# Side-chain changes in a nanobody directed at a cupin domain protein

The target was a cupin type-2 domain-containing protein, possibly represented here by a single domain. Its binding site lay mainly on β-strands, bordered by loops.

Target sequence: MEIMKEKLSDAIKIQEKSIVSRQIIKKPSGNITLFAFDKDESLTEHTSPYEALVQIVKGRMTVTIGGNTFQVEEGEIILLPPNIPHGLVALEQTVMLLTMIK

Starting nanobody (VHH): QVQLQESGGGLVQPGGSLRLSCAASGFTFSDYSMSWVRQAPGEGREWVSGISAGGDNTDYADSVKGRFTIARDNVKNTLYLLMDSLKSDDTAVYYCAKMLGKLLSTDVDFLDSWGQGTQVTVSS

Co-folded model of the target and the binder:
Amino acid sequence: MEIMKEKLSDAIKIQEKSIVSRQIIKKPSGNITLFAFDKDESLTEHTSPYEALVQIVKGRMTVTIGGNTFQVEEGEIILLPPNIPHGLVALEQTVMLLTMIK
Amino acid sequence: QVQLQESGGGLVQPGGSLRLSCAASGFTFSDYSMSWVRQAPGEGREWVSGISAGGDNTDYADSVKGRFTIARDNVKNTLYLLMDSLKSDDTAVYYCAKMLGKLLSTDVDFLDSWGQGTQVTVSS
Repeated sequence: MEIMKEKLSDAIKIQEKSIVSRQIIKKPSGNITLFAFDKDESLTEHTSPYEALVQIVKGRMTVTIGGNTFQVEEGEIILLPPNIPHGLVALEQTVMLLTMIK
Repeated sequence: QVQLQESGGGLVQPGGSLRLSCAASGFTFSDYSMSWVRQAPGEGREWVSGISAGGDNTDYADSVKGRFTIARDNVKNTLYLLMDSLKSDDTAVYYCAKMLGKLLSTDVDFLDSWGQGTQVTVSS
């Protein structure tokens, strides 16, 4: 495992009309993944059996959880409970860090 | 309801070739990035290749790069994997996977759904 020190907003480049990701840590017990969304890109509503923490590094995102809608901004987090449908839509170019605990 | 049906697997000798197909229905195929994922006996699922919704961008795991080609036909709602120069290490069940939107990711944890799989066996 290499030593890594990076500014999160510089660790991934936003690409036009897409969502890209960079895996920071992946283990059987969980993962930490950095995502970069172009404006208006979304992760389709889905369920996951795992708890996840979304941390907004830069930008602004709409998160829907179980039919309830939240706006999550830079410096904020939101917890995604297991087995509850959720979706995410970038309101502007957004970088988020996702931590999944298995 | 999302349906993904893989076909084209089989038994092949090392150095051989196969073409896998995946018929997609129940969603707007052209709105989603797609991937091939494989699972060998006793192993976890391994991402093999991915393709953007429009087909403009492709990516491959290092273990298959230069040997496998991913393609999609957004008119026929079909995903393909052309496998050349097959090795015994390629033996696995291969799954067609729908991604979460236009996400190109190598991580199987971010797949939305996948099919029942098709067996590929490379045996000398």

Residues are numbered sequentially along each chain, without an antibody numbering scheme. The starting binder engaged the site through CDR3, using both hydrophobic and polar contacts. Each mutant was made from, and compared with, the best design so far, termed the working design. All structures and binding outcomes were computed, and none was tested experimentally.

## D107N

With D107N introduced into CDR3, the predicted verdict for binding was improvement. The aspartate had hydrogen-bonded to target Q23 and formed a salt bridge with target K26; asparagine kept only the hydrogen bond. Binder L100 gained backbone hydrogen bonding to target T44, while binder L104 lost its backbone bond to target I19 and binder D109 its bridge to K26. The benefit may have come from this resettling of the loop. N107 was carried forward.

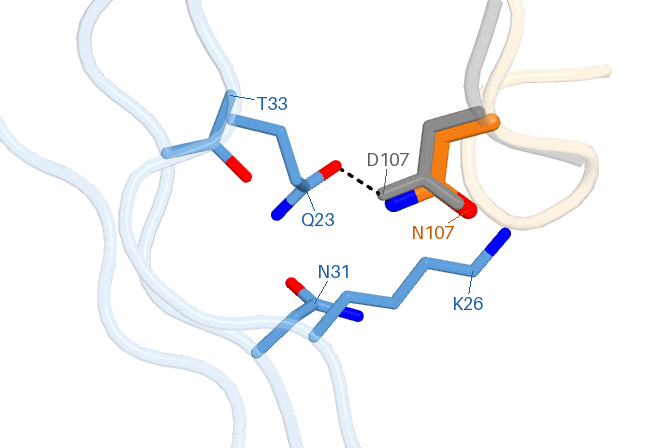
D107N, with the old side chain in gray, the new one in orange and target Q23, K26, N31 and T33 in blue. Here and below, any dashes link polar atoms that lie close in one sampled model; the text goes by what most predictions agree on, which may be fewer bonds.

## L103V

The L103V form of the binder was predicted to grip the target less tightly. Like leucine, valine at this CDR3 position touched target I19, F35 and L43, but it may have filled the space less well. Among other shifts, binder F110 lost contact with target T33.

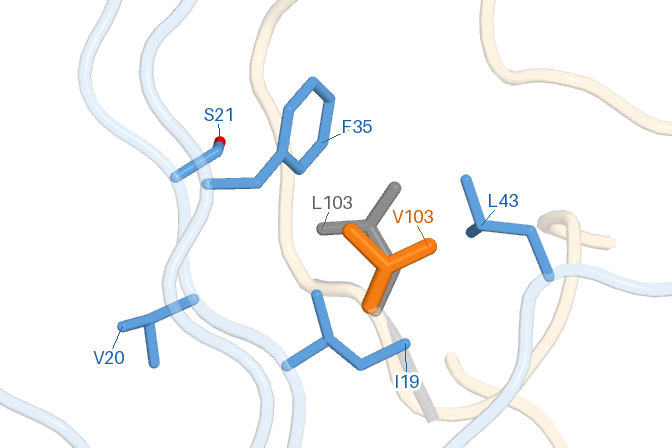
L103V among target I19, V20, S21, F35 and L43.

## K102R

In short, binder K102R likely meant better binding. The CDR3 lysine had only grazed target K17, S18, I19 and E41. Arginine lay against E41, formed a salt bridge with it and made a backbone hydrogen bond to I19, although binder L103 lost contact with target L43. Its broad guanidinium group probably engaged the carboxylate more readily. R102 joined the working design.

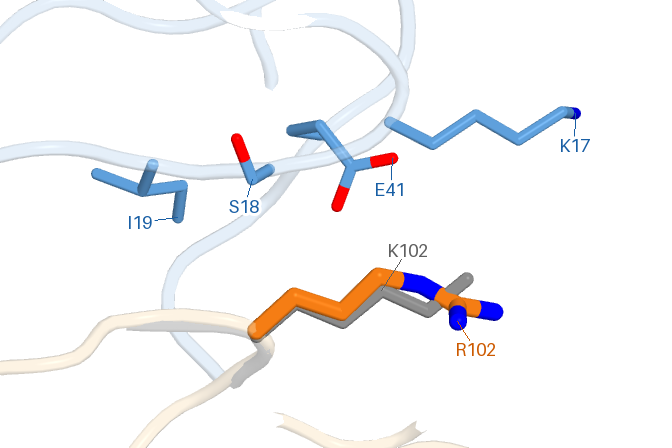
K102R beside target K17, S18, I19 and E41.

## F110W

The F110W variant, set against the working design, was a weaker predicted binder. The CDR3 phenylalanine had rested on target strand residues T33, F35 and L98. Tryptophan exchanged T33 for target M100, suggesting that the larger ring sat differently on this patch.

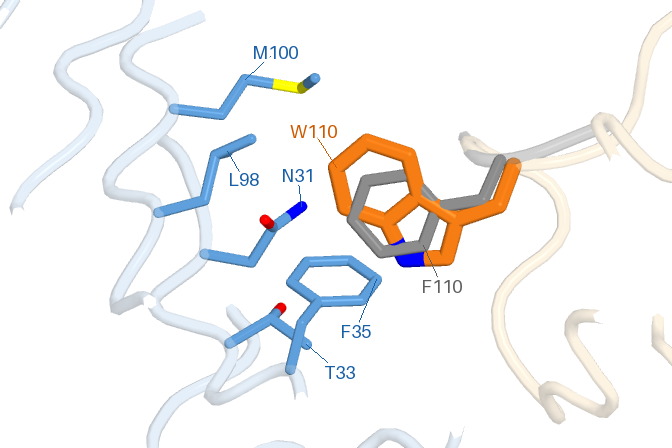
F110W with target T33, F35, L98 and M100.

## F110S

When F110S was introduced, the computed verdict was severe impairment. No reliable binding pose emerged, so new contacts could not be assigned. A small polar serine presumably could not replace the ring that had covered target T33, F35 and L98.

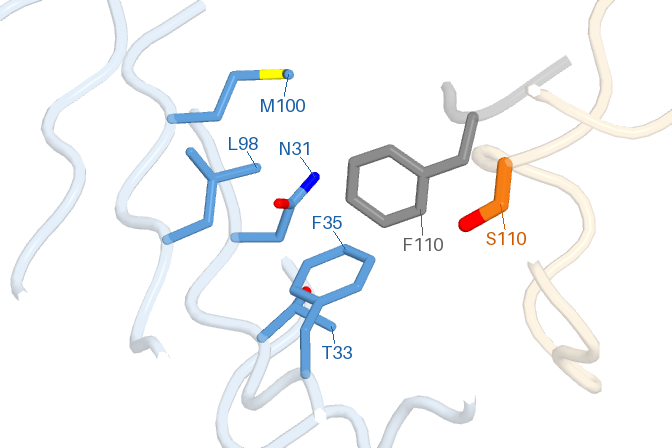
F110S near target T33, F35 and L98.

## T106S

The T106S form was modelled as holding the target more tightly. Both threonine and serine at this CDR3 position merely brushed target K26, so the contacts did not explain the gain. S106 was retained.

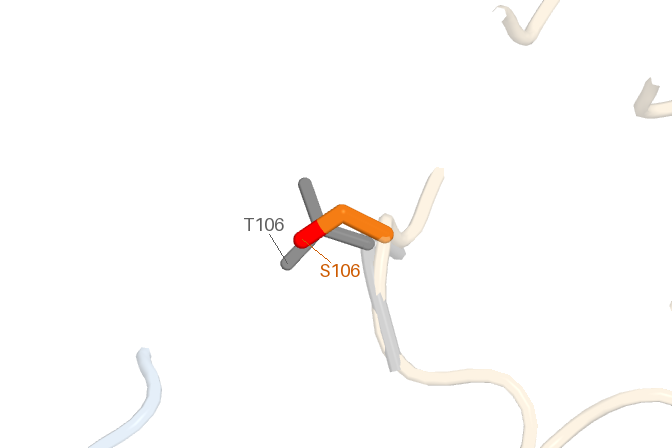
T106S, with no target residue close enough to be drawn.

## F110W in the S106 background

In brief, F110W on the updated working design likely meant worse binding. Tryptophan again kept target F35 and L98 while trading T33 for M100. An added backbone hydrogen bond from binder L100 to target T44 did not compensate.

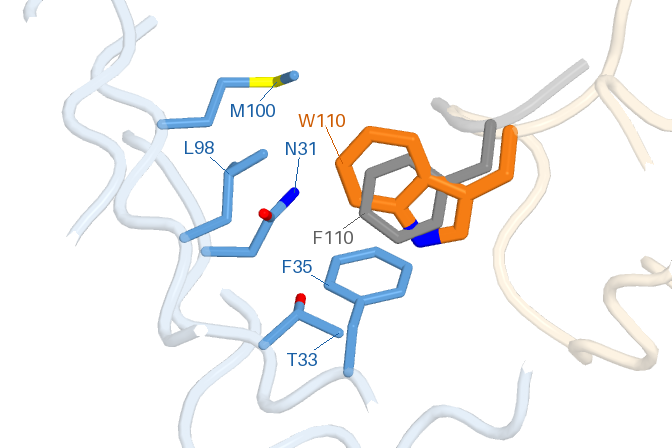
F110W alongside target N31, T33, F35, L98 and M100.

## M99A

Compared with the working design, the M99A variant was a stronger predicted binder. Neither residue at this CDR3 position made steady contact with the target. An effect on loop shape was possible, but the contacts offered no explanation. A99 was carried forward.

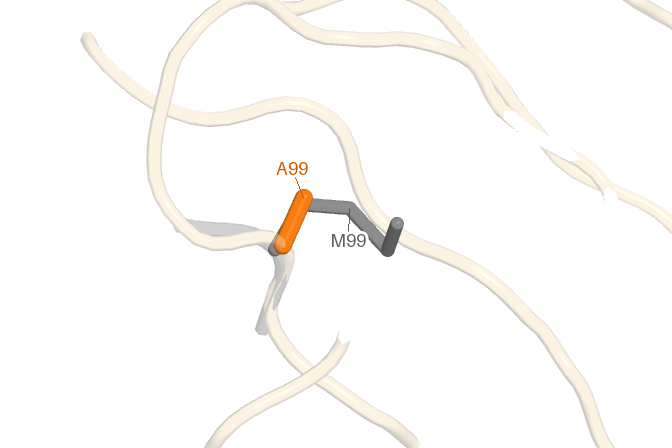
M99A, with no target residue near enough to show.

## F110M

Introducing F110M brought a verdict of greatly impaired predicted binding. Of target T33, F35 and L98, methionine kept only F35, and binder R102 lost its backbone bond to target I19. Despite new contacts elsewhere in the loop, a flexible hydrophobic chain appeared a poor substitute for the flat ring.

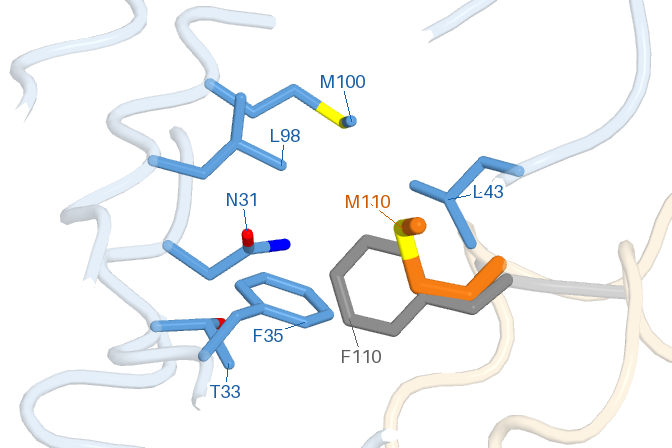
F110M with target T33, F35, L43 and L98.

## L100T

The L100T form was expected to grip far less tightly. Threonine preserved this CDR3 residue's packing against target L43 and H46 and its backbone pairing with T44, even adding hydrogen bonding there. However, binder R102 lost its backbone bond to target I19, and the smaller, more polar side chain may have covered the surface less well.

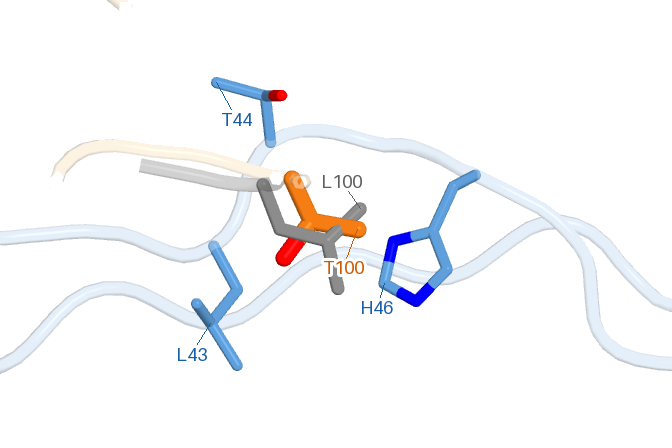
L100T against target L43, T44 and H46.

## G101Y

The prediction for G101Y, put briefly, was much worse binding. The CDR3 glycine had scarcely reached target S42, whereas tyrosine lay against S42 and T44. Its binder neighbours, L100 and R102, lost their backbone bonds to target T44 and I19, respectively. The added bulk, or the loss of glycine's flexibility, probably distorted the loop.

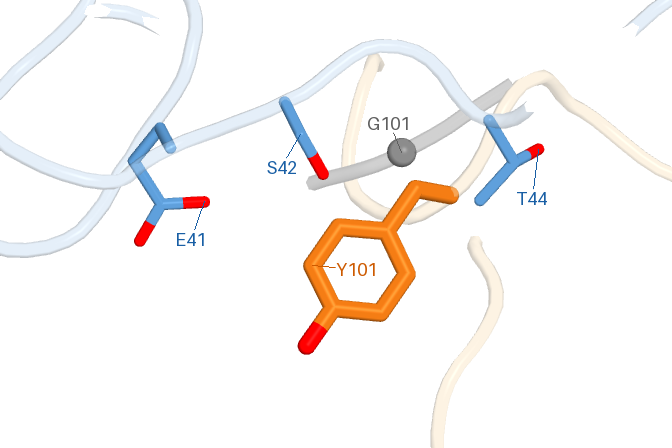
G101Y beside target E41, S42 and T44.

## Y32P

Relative to the working design, the Y32P variant was computed to be a weaker binder. The CDR1 tyrosine had leaned on target loop residue T44, while proline made no lasting contact. Losing this support outside CDR3 plausibly contributed.

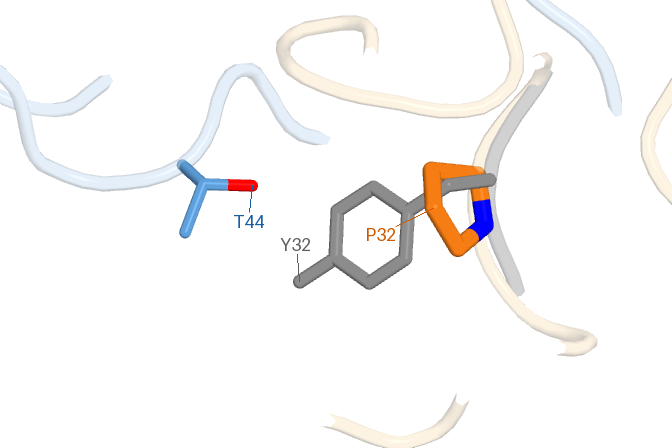
Y32P near target T44.

## Y32H

With Y32H in place, the predicted result was a large impairment. Histidine still touched target T44, but the backbone bonds from binder L100 to T44 and from binder R102 to target I19 disappeared. Contact with T44 alone thus seemed insufficient; tyrosine may also have helped to position CDR3.

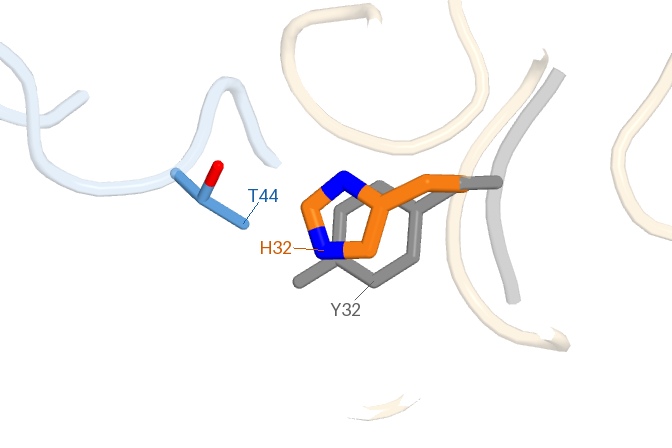
Y32H next to target T44.

## R102H

The R102H form had a looser predicted grip on the target. Histidine touched and hydrogen-bonded to target E41, but lacked arginine's salt bridge and its backbone bond to target I19. Together with the earlier lysine, this suggested that both charge and reach mattered.

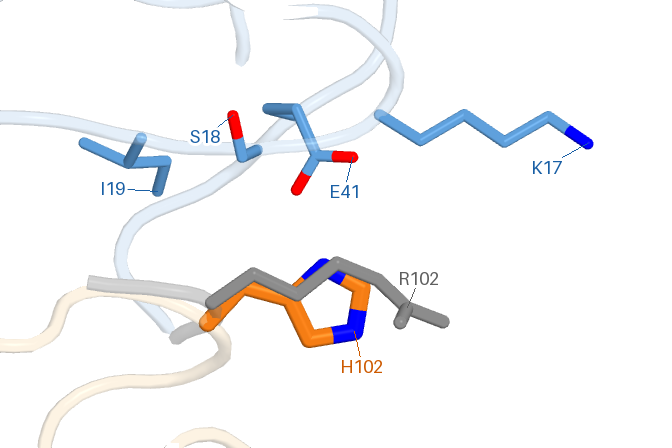
R102H with target K17, S18, I19 and E41.

## L103F

In summary, L103F likely meant far worse binding. Phenylalanine kept leucine's contacts with target I19 and F35 and added L43, yet binder R102 lost its backbone bond to I19. The ring may have been too bulky for the loop to sit closely.

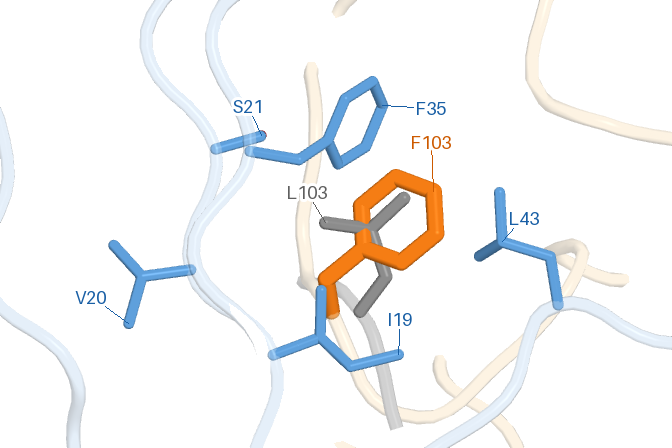
L103F among target I19, F35 and L43.

## D109E

The D109E variant was a weaker modelled binder than the working design. The CDR3 aspartate had hydrogen-bonded to target N31, touched target M100 and formed a salt bridge with target K102. Glutamate kept the latter contacts but lost the hydrogen bond, probably because its extra length displaced the carboxylate.

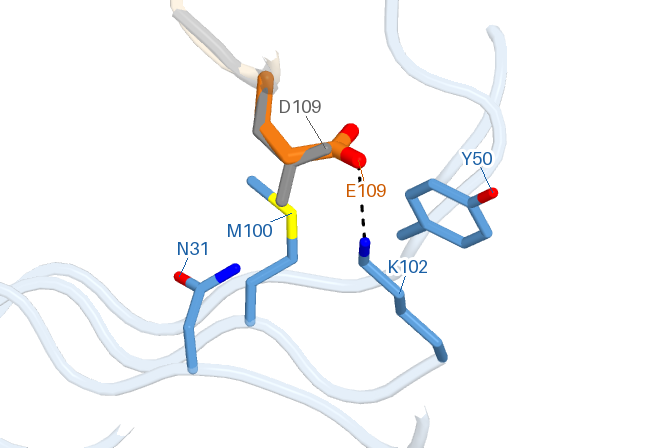
D109E with target N31, Y50, M100 and K102.

## L103A

Once L103A was introduced, the computed verdict was a steep loss of binding. The mutant could not be placed on the target with confidence. Alanine was presumably too short to replace leucine against target I19 and F35, consistent with the milder setback from valine.

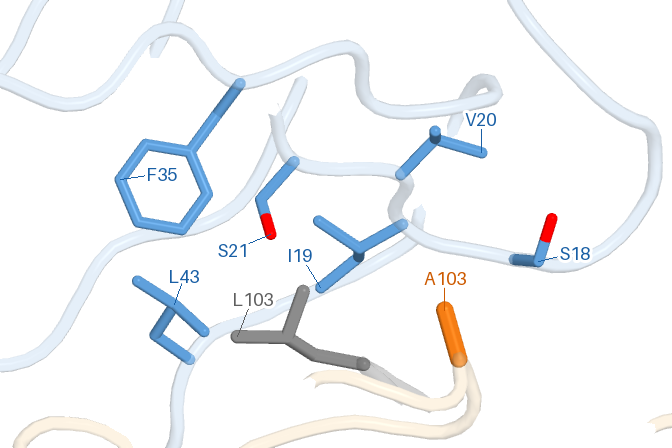
L103A laid onto the earlier design's pose, near target I19, F35 and L43.

## D109S

The D109S form was predicted to hold the target much less tightly. Serine still touched target M100 but lost both the hydrogen bond to target N31 and the salt bridge with target K102. Binder R102 also lost its backbone bond to target I19. The larger penalty than with glutamate suggested that the negative charge mattered.

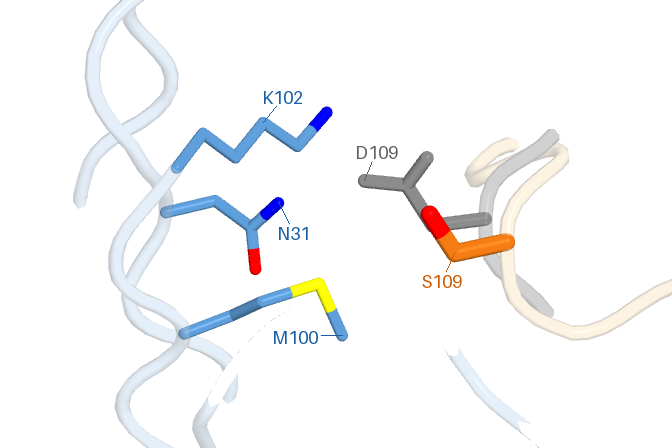
D109S beside target N31, M100 and K102.

## D107N, K102R, T106S and M99A combined

The best design overall carried these four changes, and its predicted binding was far better than that of the start, with a confidently modelled interface.

Final sequence: QVQLQESGGGLVQPGGSLRLSCAASGFTFSDYSMSWVRQAPGEGREWVSGISAGGDNTDYADSVKGRFTIARDNVKNTLYLLMDSLKSDDTAVYYCAKALGRLLSSNVDFLDSWGQGTQVTVSS

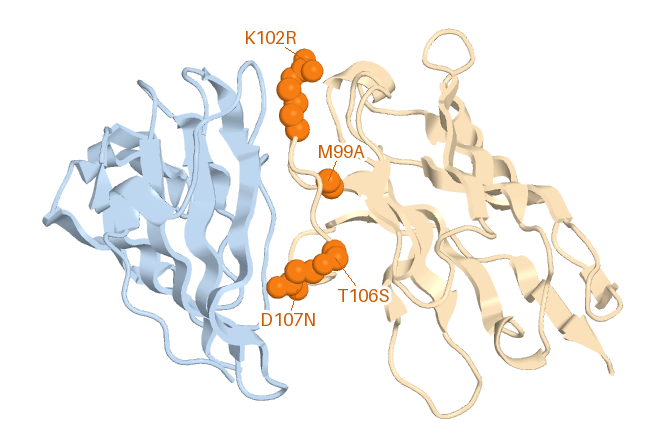
The final complex, with the target in pale blue, the binder in pale orange and the side chains changed by M99A, K102R, T106S and D107N as orange spheres.

For this target, the predictions favored a CDR3 with closely fitted hydrophobic side chains: binder L100 against target L43 and H46, binder L103 against target I19 and F35, and binder F110 across target T33, F35 and L98. Around these, they favored arginine at binder position 102 facing target E41, neutral asparagine at 107 facing target Q23, and a short acidic side chain at 109 for target N31 and K102. Tyrosine was preferred at CDR1 position 32, against target T44, and small residues at binder positions 99, 101 and 106.

The predictions argued against shrinking or enlarging binder L103 and F110, placing polar threonine at 100 or a bulky residue at 101, and removing the charge at 102 or 109. Added contacts did not rescue mutants that lost the backbone pairing of binder R102 with target I19 or of binder L100 with target T44, so the models favored side chains that fitted while leaving those bonds intact.